The target was a bacterial plasmid stabilization system protein, or possibly one domain of it. The site combined part of a helix, the loop after it and two stretches of strand, with hydrophobic side chains lying among charged ones.

Target sequence: MPQVIYTEESKQDLVRFANFLVANEAKEQARAVVTVILSHVKKLEEFPLIGRIYPIENKEFRELKIKYGSSGYVCLYSFDPMTDIVLVHAFRHQRELGYSAF

The binder was a 121-residue nanobody, starting from this sequence: EVQLVESGGGVVQPGGSLRLSCAASGFTFSSRYMYWYRQAAGIERELIASITWGGETNYVKSVKGRFTISRDNSENTMYLQMNSLRAEDTGLYYCATSGDGPTFDEDHKHWGQGTLVTVSS

Computed backbone of the complex, before any changes:
Amino acid sequence: MPQVIYTEESKQDLVRFANFLVANEAKEQARAVVTVILSHVKKLEEFPLIGRIYPIENKEFRELKIKYGSSGYVCLYSFDPMTDIVLVHAFRHQRELGYSAF
Amino acid sequence: EVQLVESGGGVVQPGGSLRLSCAASGFTFSSRYMYWYRQAAGIERELIASITWGGETNYVKSVKGRFTISRDNSENTMYLQMNSLRAEDTGLYYCATSGDGPTFDEDHKHWGQGTLVTVSS
């Protein structure tokens, strides 16, 4: 069964989302959003190829949409079938123009 | 309005085959991710197969090798060919679609009404 591993950049992206919500007086939503994101990303253990192909410099990355209320997030990940590893590279909020790691 | 209508369910013996259809309307079918879910009595709906707008497929382990998802964009129809059916495949089968790209989020999908598959001797 595939193993999901997070890069330090992807973890920092989650902290950034939580900090934005706390700064806008939405502390309970900050915890809930991170929980929802982590629970959906865990399902990549069963469906690693569900994400839309998102090529960067001849590397095959994938995007998974994660909805929460009127907000949305995107998970940028890759899957290596030889090692059975799902590597989470970055997250973005739906309103952001790109990923901080790129 | 997005509409999805499943058909092709029925009663079949173990080891048998069925082909389900999902007729779609009210959206640009060729640009959407399509999904098959099933729900056995007393259990949460489970994702069993997906197909991208470009035809890439994904399956849950329990159906891989037995079920084949496909789509015909000219007919706005998705299919599920089910072979080597087992008793545990009994359930209500739903097709679904999402608008903004692939997601596990069920609340933001559009759903059909379901078609019943019963595998019994």
């Amino acid at each position: 069964m595939p193993q999901v591993i997070y890069t330090e950049e992807s973890k920092q992206d989650l902290v950034r989302f939580a900090n934005f919500l706390v700064a806008n007086e939405a502390k309970e939503q900050a915890r809930a959003v991170v929980t929802v994101i982590l629970s959906h990303v865990k399902k990549l253990e069963e469906f690693p190829l569900i994400g839309r192909i998102y090529p960067i410099e001849n590397k095959e990355f994938r995007e998974l949409k994660i909805k929460y209320g009127s907000s949305g997030y995107v998970c940028l990940y890759s899957f290596d079938p030889m090692t059975d590893i799902v590597l989470v590279h970055a997250f973005r909020h739906q309103r952001e123009l790109g990923y901080s790691a790129f | 309005e997005v509409q999805l209508v499943e058909s092709g369910g029925g009663v079949v013996q173990p080891g048998g085959s069925l082909r389900l259809s999902c007729a779609a309307s009210g959206f640009t079918f060729s640009s959407r991710y399509m999904y098959w879910y099933r729900q056995a009595a007393g259990i949460e709906r489970e994702l069993i197969a997906s197909i991208t707008w470009g035809g890439e497929t994904n399956y849950v382990k329990s159906v891989k090798g037995r079920f084949t998802i496909s789509r015909d964009n000219s007919e706005n129809t998705m299919y599920l060919q089910m072979n080597s059916l087992r008793a545990e495949d009994t359930g209500l089968y739903y097709c679904a679609t999402s608008g903004d790209g692939p997601t596990f989020d069920e609340d933001h999908k559009h759903w059909g009404q379901g078609t019943l598959v019963t595998v019994s001797s």

All structures and binding outcomes here were computed, and none was checked by experiment. Numbering runs sequentially along each chain and follows no antibody scheme. Each variant was made from, and ranked against, the best design so far, which I call the reference.

Round 1 tested Y33F in CDR1, where the binder's Tyr33 lay against target Arg52. One would expect this variant to bind far more weakly than the reference, which was still the starting design. It could not be placed on the target with confidence, so there were no new contacts to read. Phenylalanine keeps the ring and lacks only the hydroxyl, which suggests that the polar tip mattered, although no hydrogen bond to the target was identified for it.

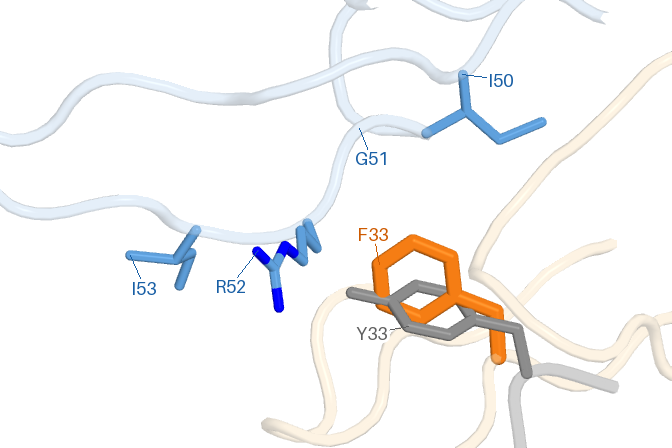
Y33F is shown near target Ile50, Gly51, Arg52 and Ile53, with the old side chain gray, the new one orange and target residues blue. Only one of the repeated predictions is pictured each time, with dashes for its possible hydrogen bonds; the text follows the consensus of the predictions, so the two can differ.

Round 2 made E56N in CDR2. The binder's Glu56 formed a salt bridge with target Arg62 while sitting close to the like charge of target Glu60. The model estimated that E56N greatly diminished binding, and it gave no reliable pose. Asparagine is shorter and neutral, so losing reach and attraction may have cost more than easing the repulsion saved.

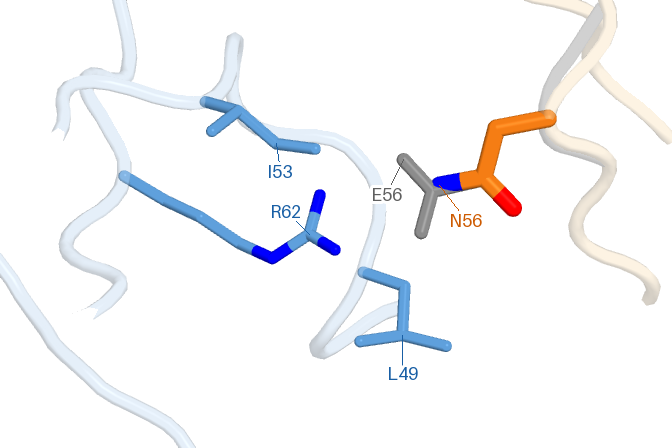
E56N is laid onto the earlier design's pose beside target Leu49, Ile53 and Arg62.

Round 3 examined N58G/H108E. In CDR2, Asn58 rested on target Phe47 and Leu49, and in CDR3, His108 leaned on target Lys67. Predicted binding was enhanced, and the double variant became the reference. Gly58 only grazed target Glu46 and Phe47, while Glu108 stayed against Lys67. Elsewhere, binder Val60 and the backbone of Lys61 reached target Glu46, binder Glu56 met target Leu49, and binder Thr103 lost its packing against target Lys65. An acid beside a lysine makes chemical sense, and a smaller residue 58 may have let its neighbors approach, but neither substitution could be credited alone.

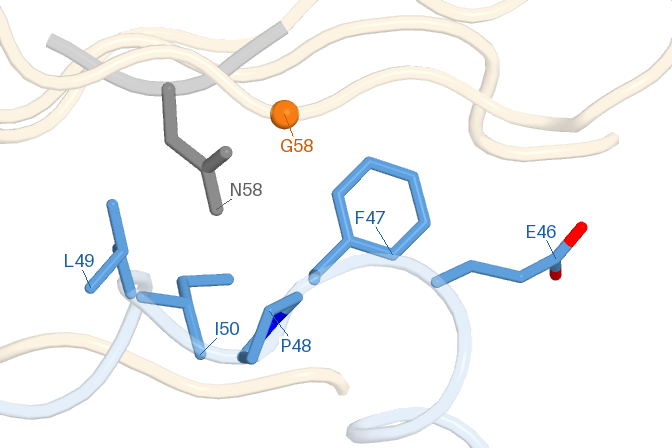
N58G is shown with the target stretch from Glu46 to Ile50.

Round 4 tried Y35L in CDR1, where Tyr35 made only slight contact with target Ile50. The computed result was much weaker binding, with no dependable placement of the nanobody. So light a contact does not explain that loss. The aromatic ring may instead have supported the binder's own loops.

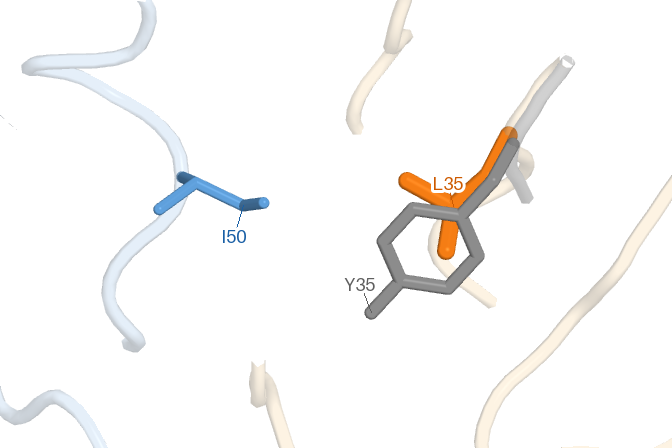
Y35L is shown next to target Ile50.

Round 5 put Y35F at the same position, replacing the tyrosine that brushed target Ile50. This variant would be expected to bind more weakly than the reference, though the drop was smaller than with leucine. Phe35 actually sat more fully against Ile50, so added contact did not guarantee a better design. Together, the two substitutions suggested that both ring and hydroxyl contributed.

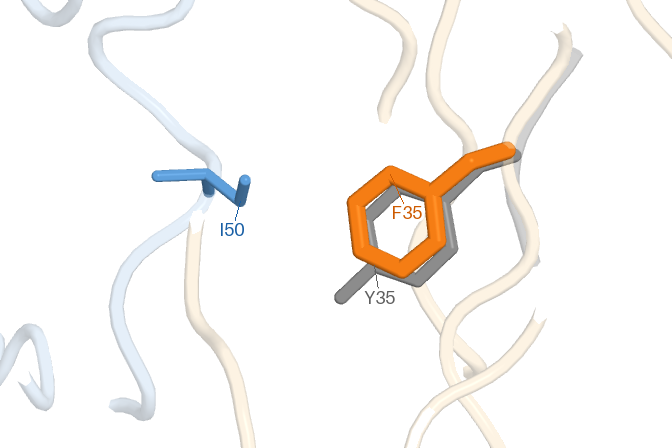
Y35F is shown next to target Ile50.

Round 6 introduced P102R in CDR3, where Pro102 nestled against target Ile50, Gly51 and Arg52. The model estimated that P102R sharply reduced binding, and it found no convincing complex. A long, positive side chain probably fitted poorly so close to the target backbone and Arg52, and the binder loop also lost proline's rigidity.

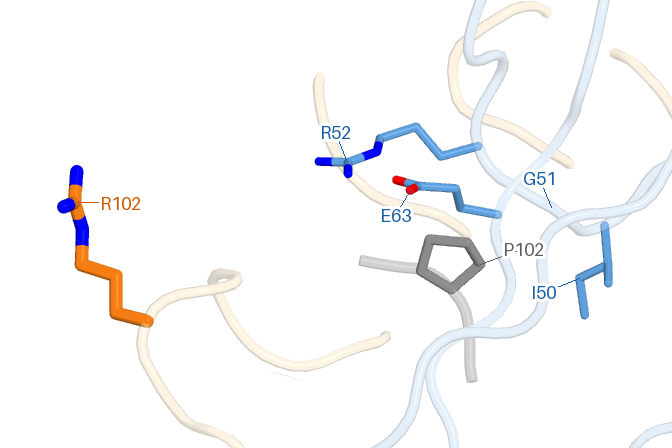
P102R is laid onto the earlier design's pose near target Ile50, Gly51, Arg52 and Glu63.

Round 7 looked at G58A, at the binder glycine that skimmed target Glu46 and Phe47. Modelled binding was strengthened, and this variant became the reference. Ala58 settled against target Phe47 and Leu49. Binder Glu56 shifted from target Leu49 to Ile53 and away from Glu60, binder Thr103 regained its packing with target Lys65, and binder Ser50 lost contact with target Phe47. A methyl group likely suited this hydrophobic patch, covering it without bringing in a polar group.

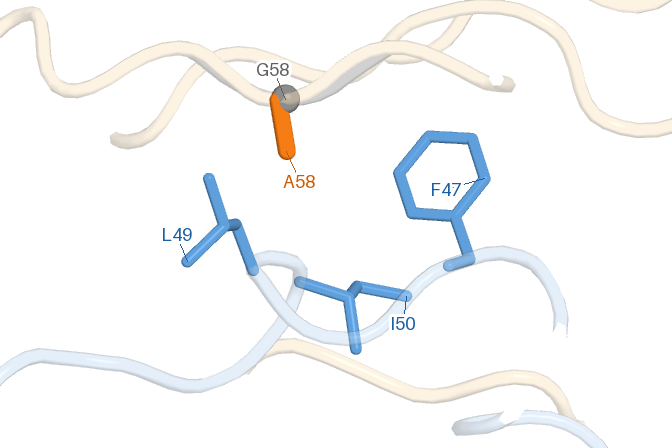
G58A is shown with target Phe47, Leu49 and Ile50, the old binder laid onto the new pose.

Round 8 made D105E in CDR3, where Asp105 now lay against target His40. The calculation gave far weaker binding and left the pose uncertain. The charge was unchanged, so the extra methylene presumably misplaced the carboxylate or disturbed the shape of the loop.

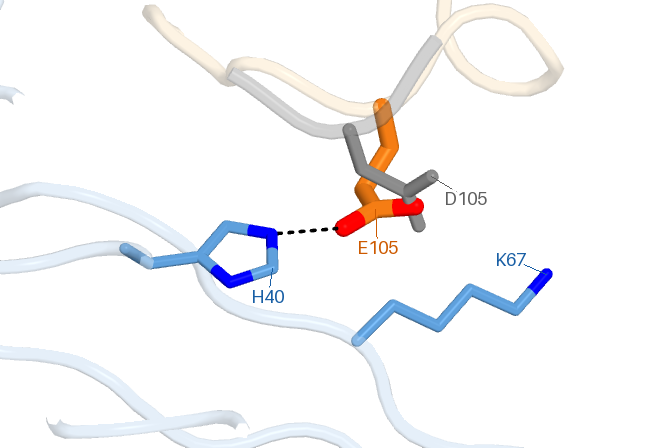
D105E is shown with target His40 and Lys67.

Round 9 tested E108D. The binder's Glu108 by then both touched target Lys67 and formed a salt bridge with it. One would expect the variant to bind about as tightly as the reference, which kept Glu108. Asp108 preserved both interactions, probably because the flexible lysine could reach an acid of either length.

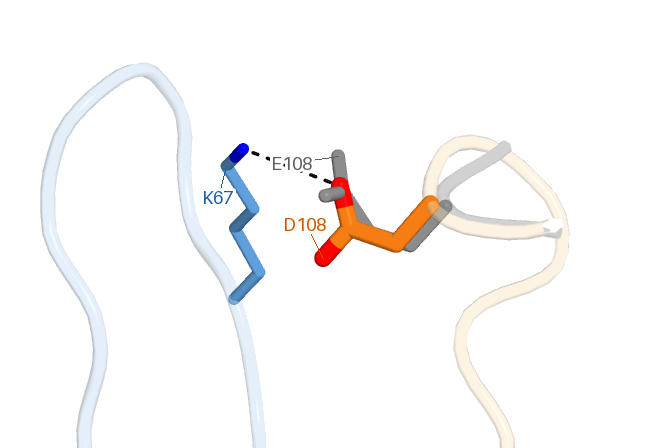
E108D is shown beside target Lys67.

Round 10 tried P102F. Besides resting on target Ile50, Gly51 and Arg52, the binder's Pro102 shared a backbone-to-backbone hydrogen bond with target Lys65. By the model's estimate, P102F diminished binding severely, and no trustworthy pose emerged. Since a neutral ring fared like arginine, bulk or lost rigidity seemed a better explanation than charge alone.

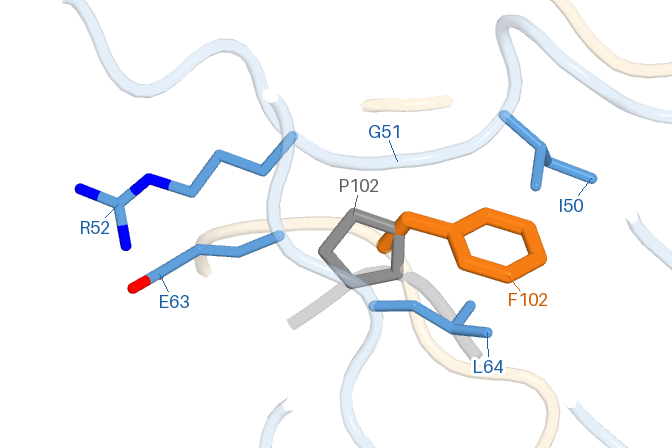
P102F is shown among target Ile50, Gly51, Arg52, Glu63 and Leu64.

Round 11 examined A58S/K109L. The binder's Ala58 sat on target Phe47 and Leu49, whereas Lys109 in CDR3 had no consistent target contact. Predicted binding was greatly reduced. Ser58 kept Phe47 but lost Leu49, and Leu109 found no steady partner. Binder Tyr33 and Tyr35 gained contact with target Ile50, and binder Glu56 traded target Ile53 for a salt bridge with Arg62. However, target Lys65 lost both its backbone bond to Pro102 and its packing with Thr103. A hydroxyl may have suited the hydrophobic patch poorly, or Leu109 may have altered CDR3, and the pair could not separate these possibilities.

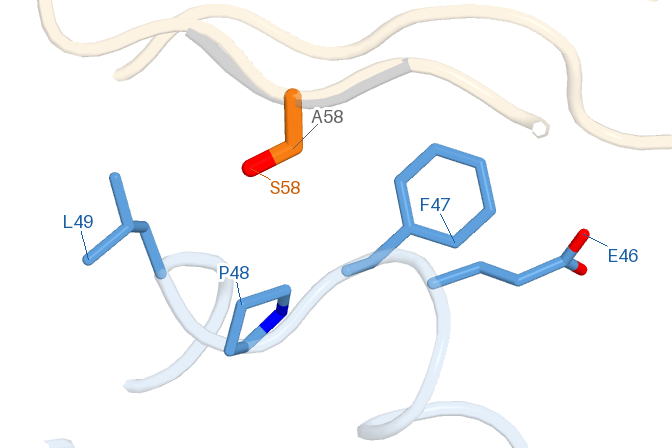
A58S is shown with target Glu46, Phe47, Pro48 and Leu49, the old binder laid onto the new pose.

Round 12 introduced D100W in CDR3, where Asp100 formed a salt bridge with target Lys65. Much weaker binding was computed, without a well-defined complex. Tryptophan removed the charge pairing and added a large ring near the target's lysines, and either could have been responsible.

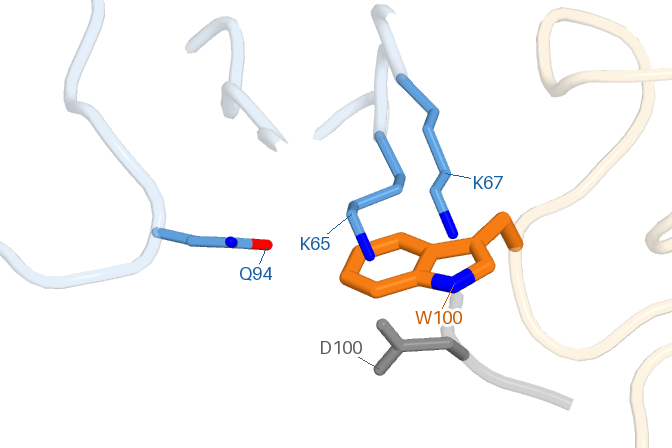
D100W is laid onto the earlier design's pose near target Lys65, Lys67 and Gln94.

Round 13 made A58E, replacing the binder methyl that touched target Phe47 and Leu49. One would expect far weaker binding than with the reference. Glu58 contacted target Phe47, Pro48 and Leu49 and hydrogen-bonded to the backbone of Leu49 and Ile50. Binder Asp100 also gained a backbone hydrogen bond with target Lys65, and binder Phe104 reached target His40. In exchange, the Pro102 backbone bond and Thr103 packing at target Lys65 disappeared, as did the Glu56 contact with target Ile53. Burying a charge and shifting CDR3 plausibly outweighed the gains.

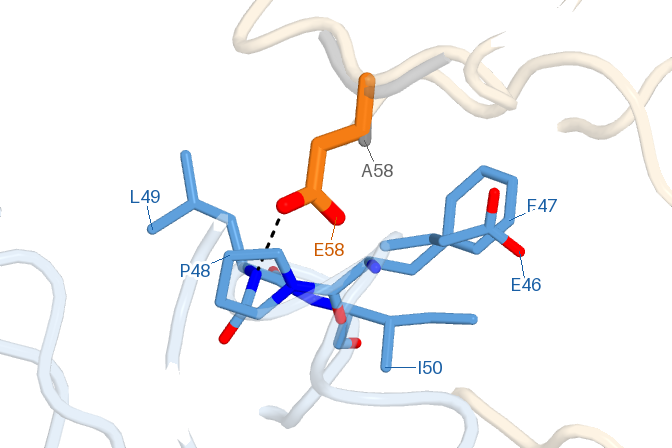
A58E is shown along target Glu46 to Ile50, the old binder laid onto the new pose.

Round 14 tested W53P in CDR2, where Trp53 made no lasting contact with the target. The model estimated that W53P boosted binding, and it was carried forward into the reference. Pro53 had no stable target contact either, but binder Tyr33 picked up packing with target Arg52, and binder Asp100 with target Lys65. The effect was probably indirect, with proline stiffening CDR2 or the missing bulk letting nearby loops settle.

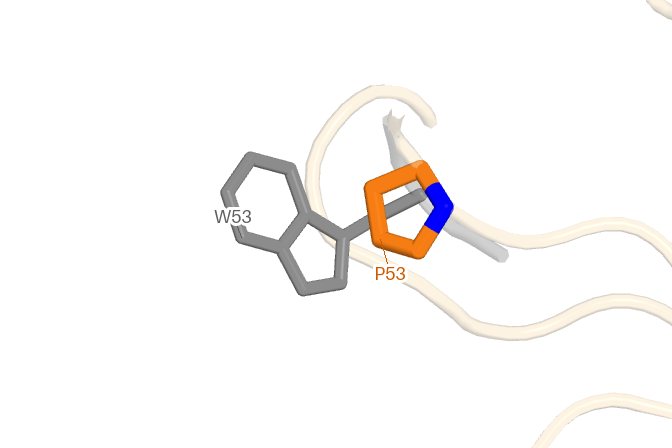
W53P is shown alone, with no target residue close enough to be drawn.

Round 15 examined A58E in the Pro53 background, with binder Ala58 still against target Phe47 and Leu49. Modelled binding was strongly diminished. Glu58 made the same contacts as in round 13, and the bond between binder Pro102 and target Lys65 again vanished. Binder Tyr33 and Glu56 also came away from target Arg52 and Ile53, respectively. Glutamate seemed to satisfy itself locally at the expense of the wider interface.

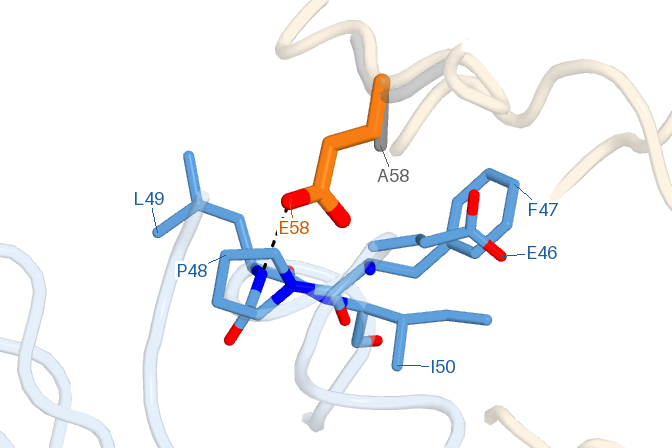
A58E is shown with target Glu46 to Ile50, the old binder laid onto the new pose.

Round 16 placed P102F in that same background, where binder Pro102 retained its contacts with target Ile50, Gly51 and Arg52 and its backbone bond to Lys65. The prediction was far weaker binding, with no credible pose. The change in CDR2 had apparently made this CDR3 position no more tolerant of a large ring.

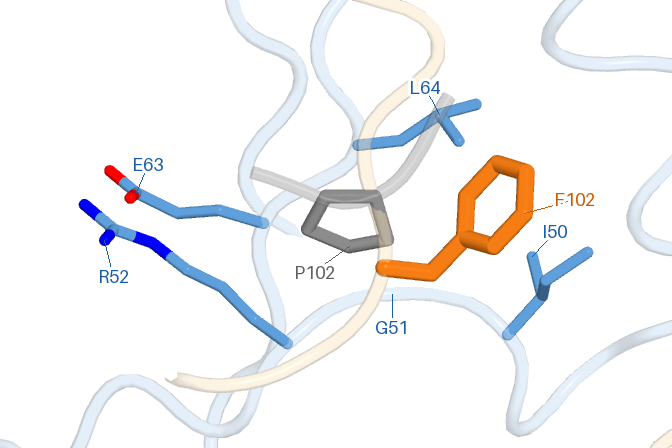
P102F is shown near target Ile50, Gly51, Arg52, Glu63 and Leu64.

Round 17 tried Y35W/F104M. Binder Tyr35 lightly touched target Ile50, while Phe104 in CDR3 sat among target Lys43, Leu44, Phe47, Ile50 and Leu64. One would expect this variant to bind far more weakly than the reference, and its position on the target was unresolved. Methionine may have filled the pocket less well than a rigid ring, or tryptophan may have crowded position 35, but neither was tested alone.

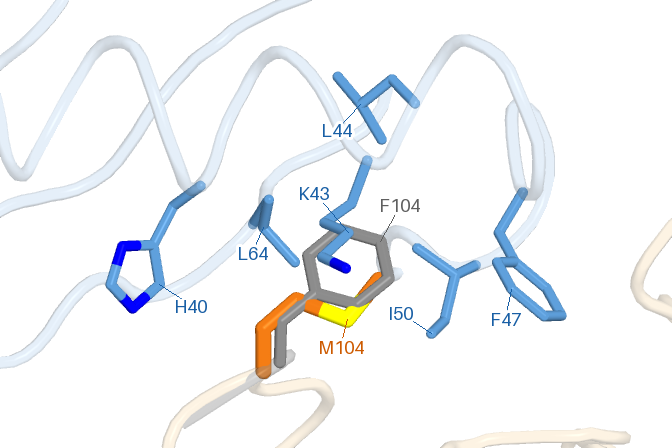
F104M is shown among target His40, Lys43, Leu44, Phe47, Ile50 and Leu64.

The best design in the series carried W53P/N58A/H108E relative to the start. It ranked far above the starting design and had a confidently predicted interface.

Final sequence: EVQLVESGGGVVQPGGSLRLSCAASGFTFSSRYMYWYRQAAGIERELIASITPGGETAYVKSVKGRFTISRDNSENTMYLQMNSLRAEDTGLYYCATSGDGPTFDEDEKHWGQGTLVTVSS

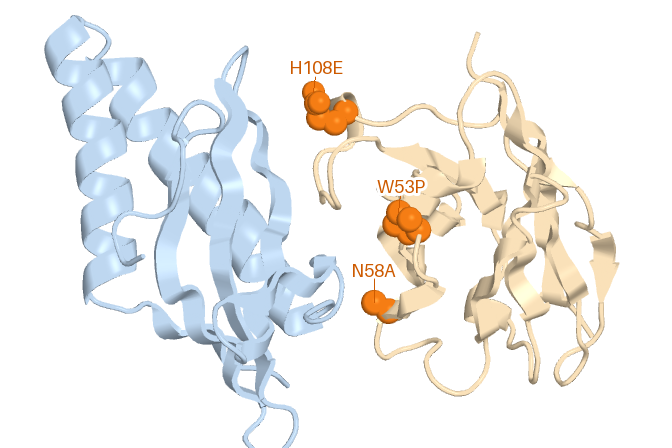
The whole final complex is shown with the target pale blue, the binder pale orange and the side chains that differ from the start as orange spheres.

Overall, the predictions favored a binder that covered the target's hydrophobic patch closely and offered acids to its lysines. In CDR3, that meant Phe104 among the nonpolar side chains, Pro102 and Thr103 bonded to the backbone of target Lys65, Asp100 paired with that lysine's charge, and either acid at 108 facing target Lys67. In CDR2, they favored a small, nonpolar alanine at 58 against target Phe47 and Leu49, proline at 53, and glutamate over asparagine at 56. Tyrosine was preferred at binder positions 33 and 35, and the shorter aspartate at 105. They disfavored bulky replacements at 100 or 102, glutamate at 58, and substitutions that gained local contacts while loosening the hold of Pro102 on the target strand.